# Designing a nanobody against a UPF0033 domain-containing protein

The target is a UPF0033 domain-containing protein from Comamonadaceae.

Target sequence: MSGPNHNQRETPANQATPELDARGLGSPLPVLRAHRAMRELLPGEQLRVLTSHPQTVTEFQLLAKHVPGCELLSQEEREGSFVHLLLRRR

Starting nanobody, numbered sequentially: QVQLQESGGGLVQAGGSLRLSCAASGRTISDYVMGWYRQAPGKERELVATISSGGNTFYADSVRGRFTIARDNAKNTVYLQMNSLNPEDTAVYYCNAEERDFAEEEYYQYWGQGTQVTVSS

Predicted structure:
């Protein structure tokens, strides 16, 4: 806990992006967990979310529309899973 | 209260291209996640591509690199450019508009009537 510079995290380009594995979870759990995880990020940090169902594609697009400070940067399908990259702006 | 009308389907040779259009009326599409889905005979409807209100796109692996979704909010229209078509792309294609407000717990989804795309070998 007491390590120096905890509040001076580098951008994701210099460190591994935090990852939330929500594969196997049914709607609406992946979005709810992602929303909770976003509150623990610092502004400017990103979160990568893994999901199993194609319905999460539009669910994450709607999450980003309705949650202030949440931006959806990209989405892609990867080997039967879906990968959503979120950014906390505020 | 969004009405969606697809057009641009038809018969095309394998390797060919088509551009589907989805004209919306009743409300502007700027507030909606827009998407294209398809359903082949005897199969479940599957997601093809979506575009968020902010412009983020998603493509199913089966169409990535061949299809492009675009929205034109000024014309209240969504497009699907389909290139390098193969017979497995044969399906009825449906336009979709979707809105969900998590605070309201309301879900709104609107579908067009569909347009047939047939790809001959």
């Amino acid at each position: 806990m007491s390590g120096p510079n905890h509040n001076q995290r580098e951008t994701p380009a210099n460190q591994a992006t935090p990852e939330l594995d929500a594969r196997g979870l049914g709607s609406p759990l992946p979005v709810l967990r992602a929303h909770r995880a976003m509150r623990e990020l610092l502004p400017g940090e990103q979160l990568r979310v893994l999901t199993s169902h194609p319905q999460t594609v539009t669910e994450f697009q709607l999450l980003a529309k309705h949650v202030p400070g949440c931006e959806l940067l990209s989405q892609e399908e990867r080997e039967g899973s879906f990968v959503h990259l979120l950014l906390r702006r505020r | 209260q969004v009405q969606l009308q697809e057009s641009g389907g038809g018969l095309v040779q394998a390797g060919g291209s088509l551009r589907l259009s989805c004209a919306a009326s009743g409300r502007t599409i700027s507030d909606y996640v827009m998407g294209w889905y398809r359903q082949a005979p005897g199969k479940e409807r599957e997601l093809v591509a979506t575009i968020s209100s902010g412009g983020n796109t998603f493509y199913a692996d089966s169409v990535r690199g061949r299809f492009t979704i675009a929205r034109d909010n000024a014309k209240n229209t969504v497009y699907l450019q389909m290139n390098s078509l193969n017979p497995e792309d044969t399906a009825v294609y449906y336009c979709n508009a979707e809105e969900r407000d998590f605070a309201e717990e309301e879900y709104y989804q609107y579908w067009g009537q569909g347009t047939q795309v047939t790809v001959s070998s």

All structures and binding effects here are computed predictions that would need testing by experiment.

## Candidate 1

What do Ser53→Arg and Phe58→Asp do to the starting nanobody, our first baseline?

Prediction: The candidate is a far poorer predicted binder, with no reliable pose. In CDR2, Ser53 only grazes target Lys65, but Phe58 lies against target Val57, Gln75, Glu76, Glu77 and Phe82. Aspartate probably sacrifices that packing and repels the glutamates, while arginine may repel the lysine.

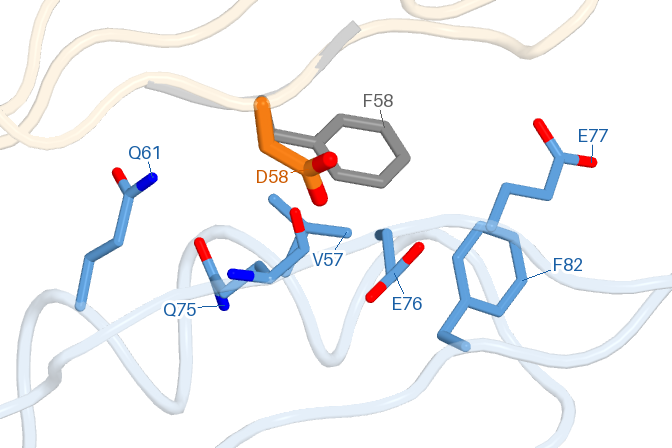
Phe58→Asp overlaid on the baseline pose near target Val57, Glu77 and Phe82, with the old side chain gray, the new orange and target residues blue. Throughout, dashed lines are the polar contacts of just the one model drawn; the discussion ignores those that don't recur across predictions.

## Candidate 2

How does CDR2 respond to Thr50→Ser and Asn56→Asp?

Prediction: The pair is predicted to be very harmful, and no dependable complex emerges. Thr50 hydrogen-bonds to target Gln61, and Asn56 to the backbone of target Leu72. Serine keeps a hydroxyl but lacks the methyl that may orient it, and aspartate cannot donate a hydrogen bond as asparagine can.

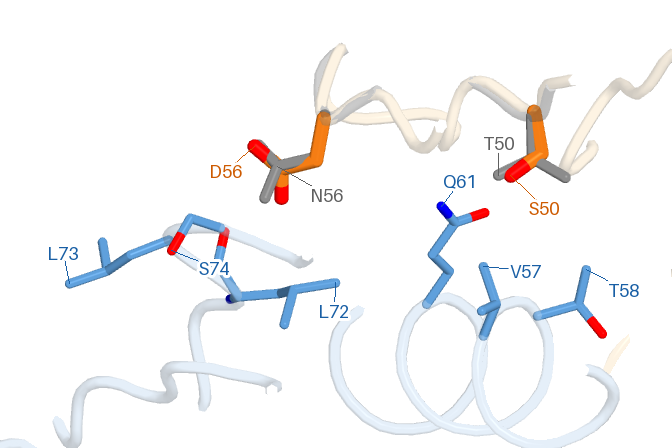
Thr50→Ser and Asn56→Asp overlaid on the baseline pose near target Gln61 and Leu72.

## Candidate 3

What follows from Ser52→Arg in CDR2 and Asp101→Ser in CDR3?

Prediction: This nanobody is predicted to bind far more weakly, in an uncertain orientation. Ser52 rests against target Gln61, where arginine may not fit. Asp101 only brushes target His66, so crowding seems the likelier cause.

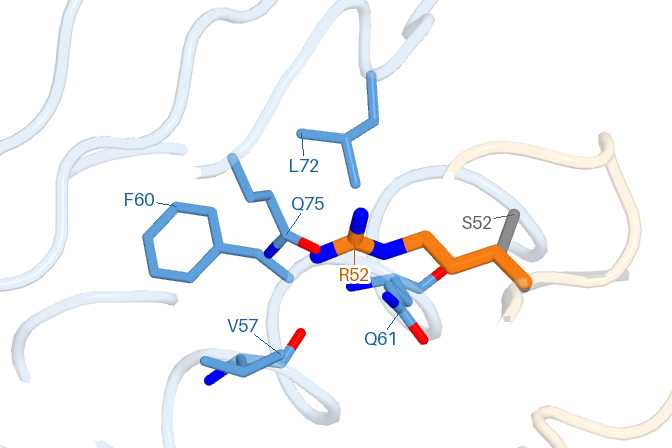
Ser52→Arg overlaid on the baseline pose near target Gln61 and Leu72.

## Candidate 4

How do Phe58→Tyr and Glu99→Asp compare with the baseline?

Prediction: The candidate is predicted to bind more tightly and becomes the baseline, keeping both mutations. In CDR3, Asp99 preserves the salt bridge to target Lys65 and hydrogen bond to target His66 with a shorter, less flexible side chain. Nearby, Phe102 gains contact with target Pro28. Tyr58 retains most of the ring's packing but leaves target Glu77, to which the nanobody's Asp61 also loses a hydrogen bond. The shorter acid may seat CDR3 better, though neither mutation is tested alone.

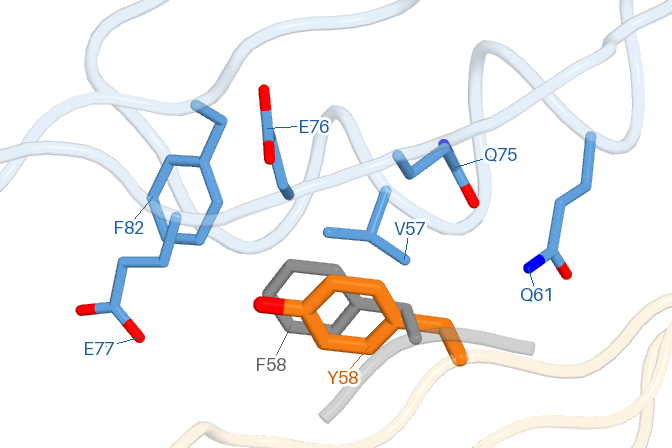
Phe58→Tyr beside target Val57, Gln75, Glu76 and Phe82.

## Candidate 5

What happens when CDR3 takes Asp99→Thr and Phe102→Tyr?

Prediction: Together they are predicted to be harmless but no improvement, so the baseline stays. Thr99 gives up the bonds to target Lys65 and His66, and Arg100 loses its salt bridge to target Glu59. Residue 102 moves from target Pro28, Val31 and Glu59 to His66, and hydrogen-bonds to the backbone of target Leu62. That bond and a new salt bridge from the nanobody's Asp31 to target Lys65 may offset the losses.

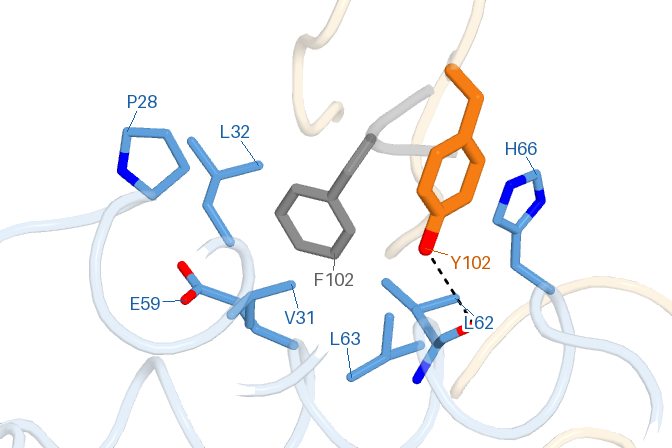
Phe102→Tyr among target Pro28, Val31, Leu62 and His66.

## Candidate 6

What is the effect of Tyr58→Phe with Glu98→Gln?

Prediction: This is a better predicted binder, and both mutations enter the baseline. Phe58 regains target Glu77, as does the backbone hydrogen bond from framework residue Asp61. In CDR3, Gln98 packs against target Thr58, where glutamate made a hydrogen bond and also touched target Leu62. Removing a negative charge near target Glu59 may help, but the restored ring could contribute too.

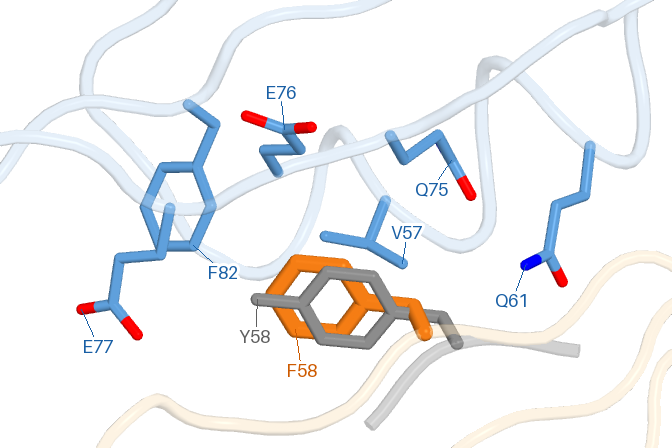
Tyr58→Phe beside target Val57, Glu77 and Phe82.

## Candidate 7

How do the hydrophobic mutations Gln98→Phe and Arg100→Leu fare?

Prediction: They are predicted to be very harmful, leaving no trustworthy pose. A ring may crowd target Thr58, which Gln98 touches. Arg100 bonds to target His66 through its backbone, which leucine could also do, but its positive charge may matter near target Glu59.

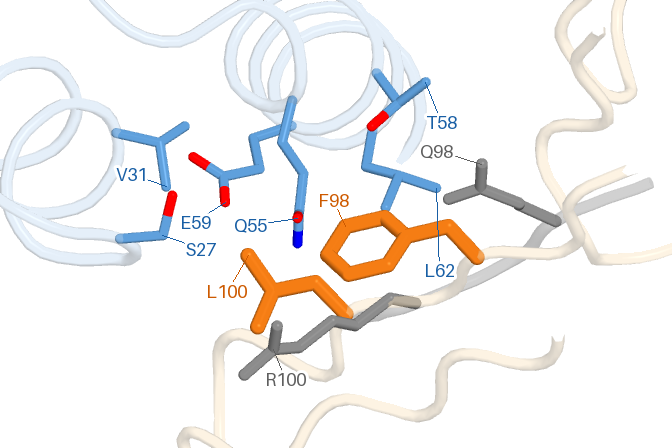
Gln98→Phe and Arg100→Leu near target Thr58, Glu59 and Leu62.

## Candidate 8

What if Arg100→Leu is paired with Asp99→Glu?

Prediction: The candidate is predicted to bind far more weakly and cannot be placed reliably. Glutamate at 99 reaches target Lys65 and His66 in the starting design, just as aspartate does in the baseline. Suspicion therefore falls on the mutation shared with candidate 7, which removes a positive charge from an acidic loop.

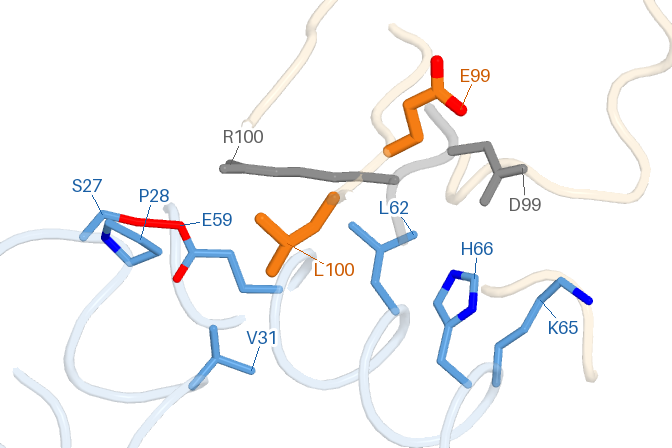
Arg100→Leu and Asp99→Glu near target Glu59, Lys65 and His66.

## Candidate 9

What comes of Val33→Tyr in CDR1 with Thr50→Ser?

Prediction: The result is a far poorer predicted binder with an unresolved pose. Val33 nestles against Thr58, Gln61 and Leu62 on a target helix, probably leaving too little room for tyrosine. Thr50 now touches target Thr58 as well as bonding to Gln61, and serine may loosen that fit.

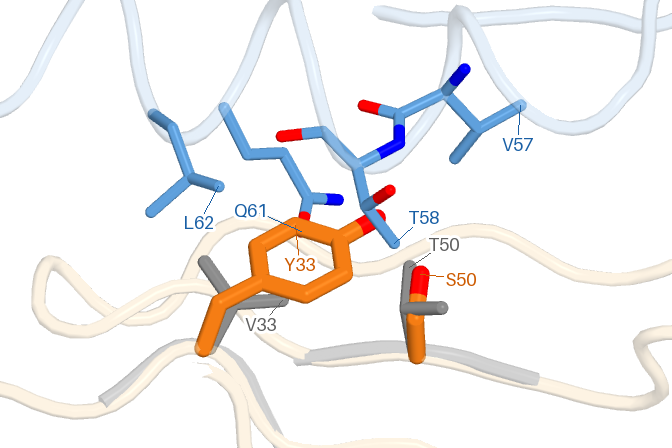
Val33→Tyr and Thr50→Ser overlaid on the baseline pose near target Thr58, Gln61 and Leu62.

## Candidate 10

How do Ser52→Thr and Asp99→Ser affect binding?

Prediction: These mutations are predicted to be very harmful, with no convincing complex. Threonine adds a branch right against target Gln61, and serine cannot form the salt bridge to target Lys65. Candidate 5 tolerates losing that bridge, which points toward crowding at 52, although it has compensating contacts that may be missing here.

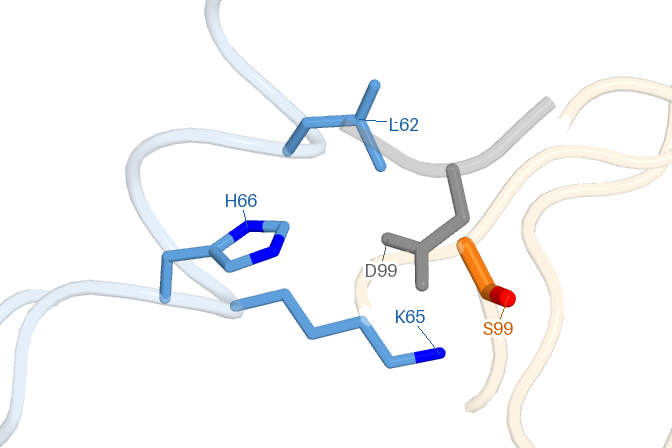
Asp99→Ser near target Leu62, Lys65 and His66.

## Candidate 11

What do Thr50→Lys and Phe58→Leu do in CDR2?

Prediction: The nanobody is predicted to bind far more weakly, and in a different pose. Both new residues touch target Leu42, and Leu58 also meets target Pro43. Lysine is probably too long for threonine's place beside target Gln61, while leucine lacks the broad ring that covered target Val57 and the neighboring strands.

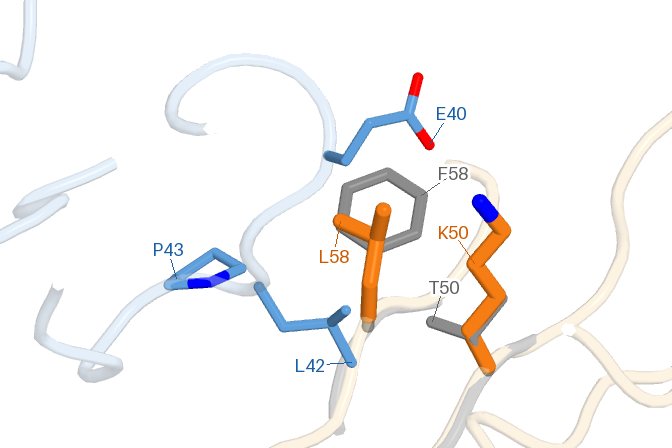
Phe58→Leu and Thr50→Lys near target Leu42 and Pro43, with the baseline nanobody overlaid on the new pose.

## Candidate 12

How does the baseline compare with a nanobody carrying Ser53→Gly and Phe102→Trp?

Prediction: The candidate is a poorer predicted binder. Glycine loses only a glancing contact with target Lys65. Trp102 keeps target Val31 but trades Pro28 and Glu59 for His66, to which Asp99 loses its hydrogen bond. The larger ring may disturb CDR3, or glycine may loosen CDR2.

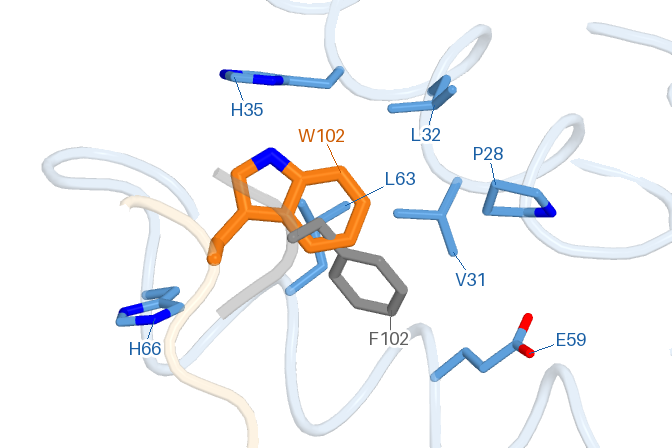
Phe102→Trp among target Pro28, Val31, Glu59 and His66.

## Candidate 13

What do Asp31→Leu in CDR1 and Phe102→Leu change?

Prediction: The pair is predicted to be harmful. Leu31 keeps the backbone hydrogen bond to target Lys65, though it removes a complementary charge. Leu102 touches only target Leu32, leaving Pro28, Val31 and Glu59, so an aliphatic side chain seems to fill this spot less well than the ring.

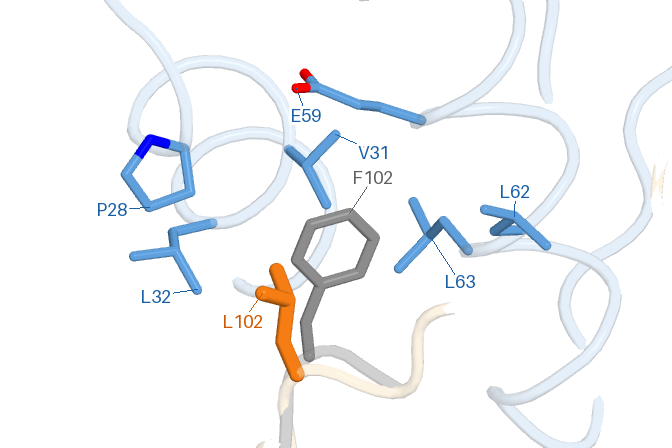
Phe102→Leu among target Pro28, Val31 and Leu32.

## Candidate 14

What happens when Ser52→Arg accompanies Phe102→Trp?

Prediction: This candidate is predicted to bind far more weakly, without a credible pose. Tryptophan replaces the ring beside target Pro28 and Val31, but candidate 12 still docks with it. As in candidate 3, arginine crowding target Gln61 is the stronger suspect.

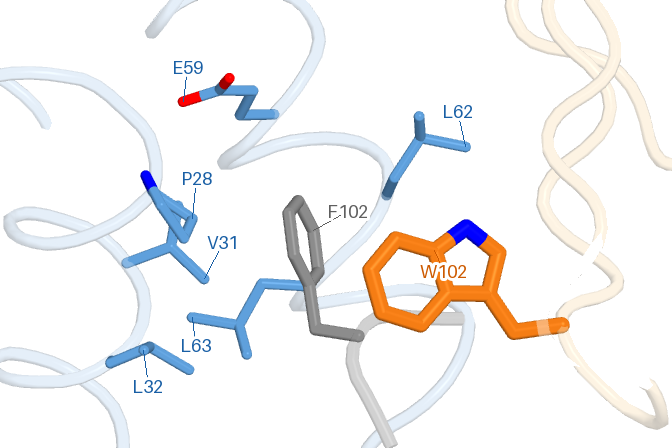
Phe102→Trp overlaid on the baseline pose near target Pro28, Val31 and Leu62.

## Candidate 15

How does Asp31→Leu fare with Asp101→Asn?

Prediction: The combination is predicted to be very harmful, and its pose is doubtful. It removes acids near target Lys65 and against target His66, possibly weakening electrostatic attraction. Yet Leu31 keeps its backbone bond in candidate 13, and asparagine resembles aspartate in shape, so the contacts do not explain so large a loss.

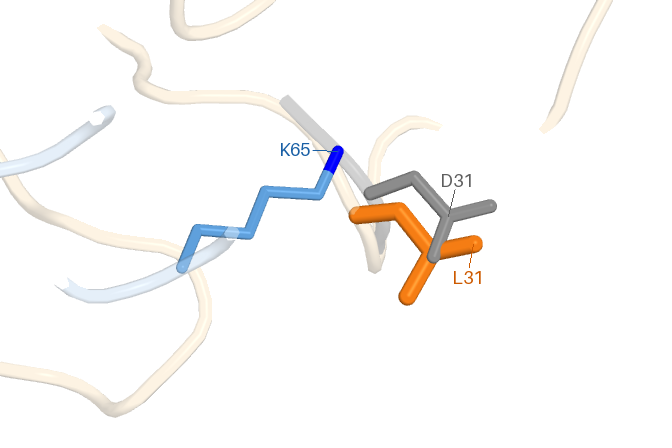
Asp31→Leu overlaid on the baseline pose near target Lys65.

## Candidate 16

What results from Asn56→Ser with Phe102→Tyr?

Prediction: The nanobody is predicted to bind more weakly. Ser56, probably too short, loses the hydrogen bond to the backbone of target Leu72. Tyr102 leaves target Pro28, Val31 and Glu59 for His66, which Asp101 stops touching. Tyrosine also lacks the hydrogen bond it makes in candidate 5, so either mutation could be responsible.

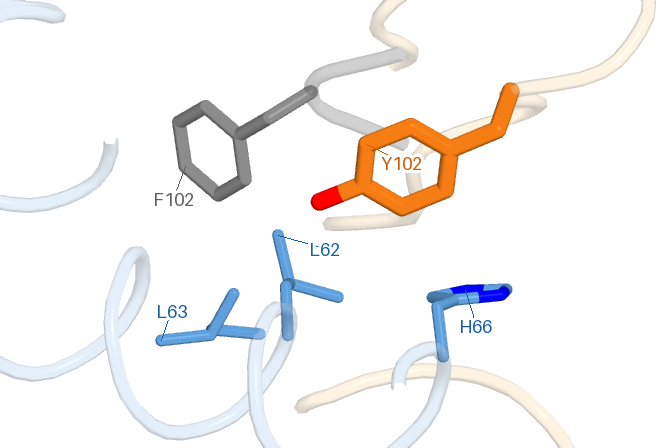
Phe102→Tyr near target Leu62 and His66, with the baseline nanobody overlaid on the new pose.

## Candidate 17

What is the effect of Ser52→Asp and Phe102→Met?

Prediction: This is a far poorer predicted binder, with no settled pose. Aspartate presses a larger, charged group against target Gln61, while flexible methionine may not reproduce the ring's fit against target Pro28 and Val31. Every candidate that enlarges Ser52 fares similarly, suggesting limited room there.

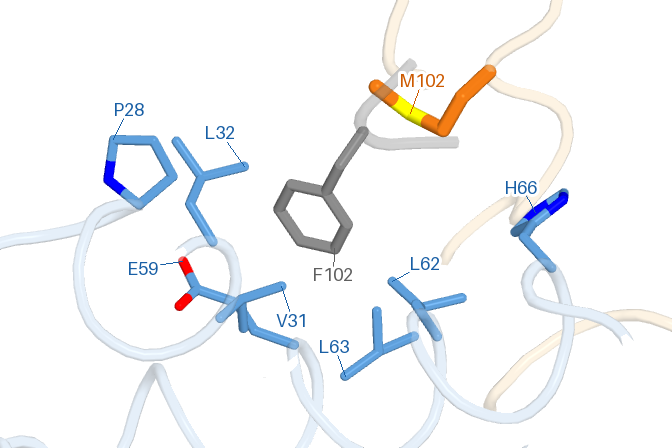
Phe102→Met overlaid on the baseline pose near target Pro28, Val31 and Glu59.

## What the target wants

Candidate 6 is the best design and a far better predicted binder than the start, with a confidently modelled interface. It differs from the start only by Glu98→Gln and Glu99→Asp.

Final sequence: QVQLQESGGGLVQAGGSLRLSCAASGRTISDYVMGWYRQAPGKERELVATISSGGNTFYADSVRGRFTIARDNAKNTVYLQMNSLNPEDTAVYYCNAQDRDFAEEEYYQYWGQGTQVTVSS

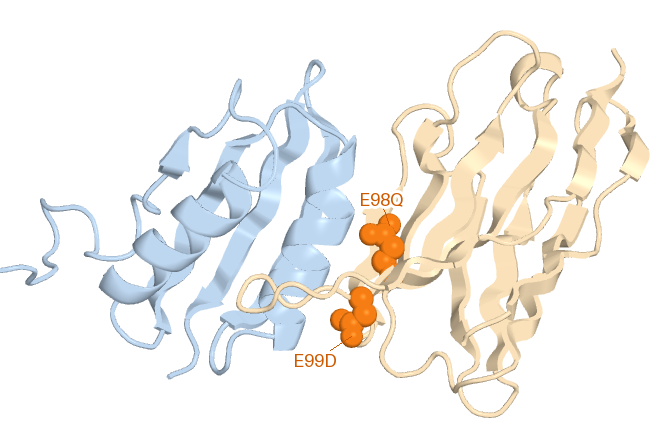
The final complex, with the target pale blue, the nanobody pale orange and side chains that differ from the start as orange spheres.

The predictions favor compact nanobody residues against the target helix carrying Thr58, Gln61 and Leu62: Val33 for packing, Thr50 for a hydrogen bond and Ser52 for a close fit. Alongside, they favor an aromatic ring at nanobody position 58 over target Val57 and Phe82, and Asn56 to reach the backbone of target Leu72.

In CDR3, they favor neutral Gln98 against target Thr58, the short acid Asp99 at target Lys65 and His66, and Phe102 against target Pro28 and Val31. Keeping Arg100, Asp101 and CDR1's Asp31 also looks prudent.

Because the mutations come in pairs, these preferences are inferences. The predictions argue against extra bulk at nanobody positions 33, 50 and 52, leucine at 100, and non-aromatic side chains at 58 or 102.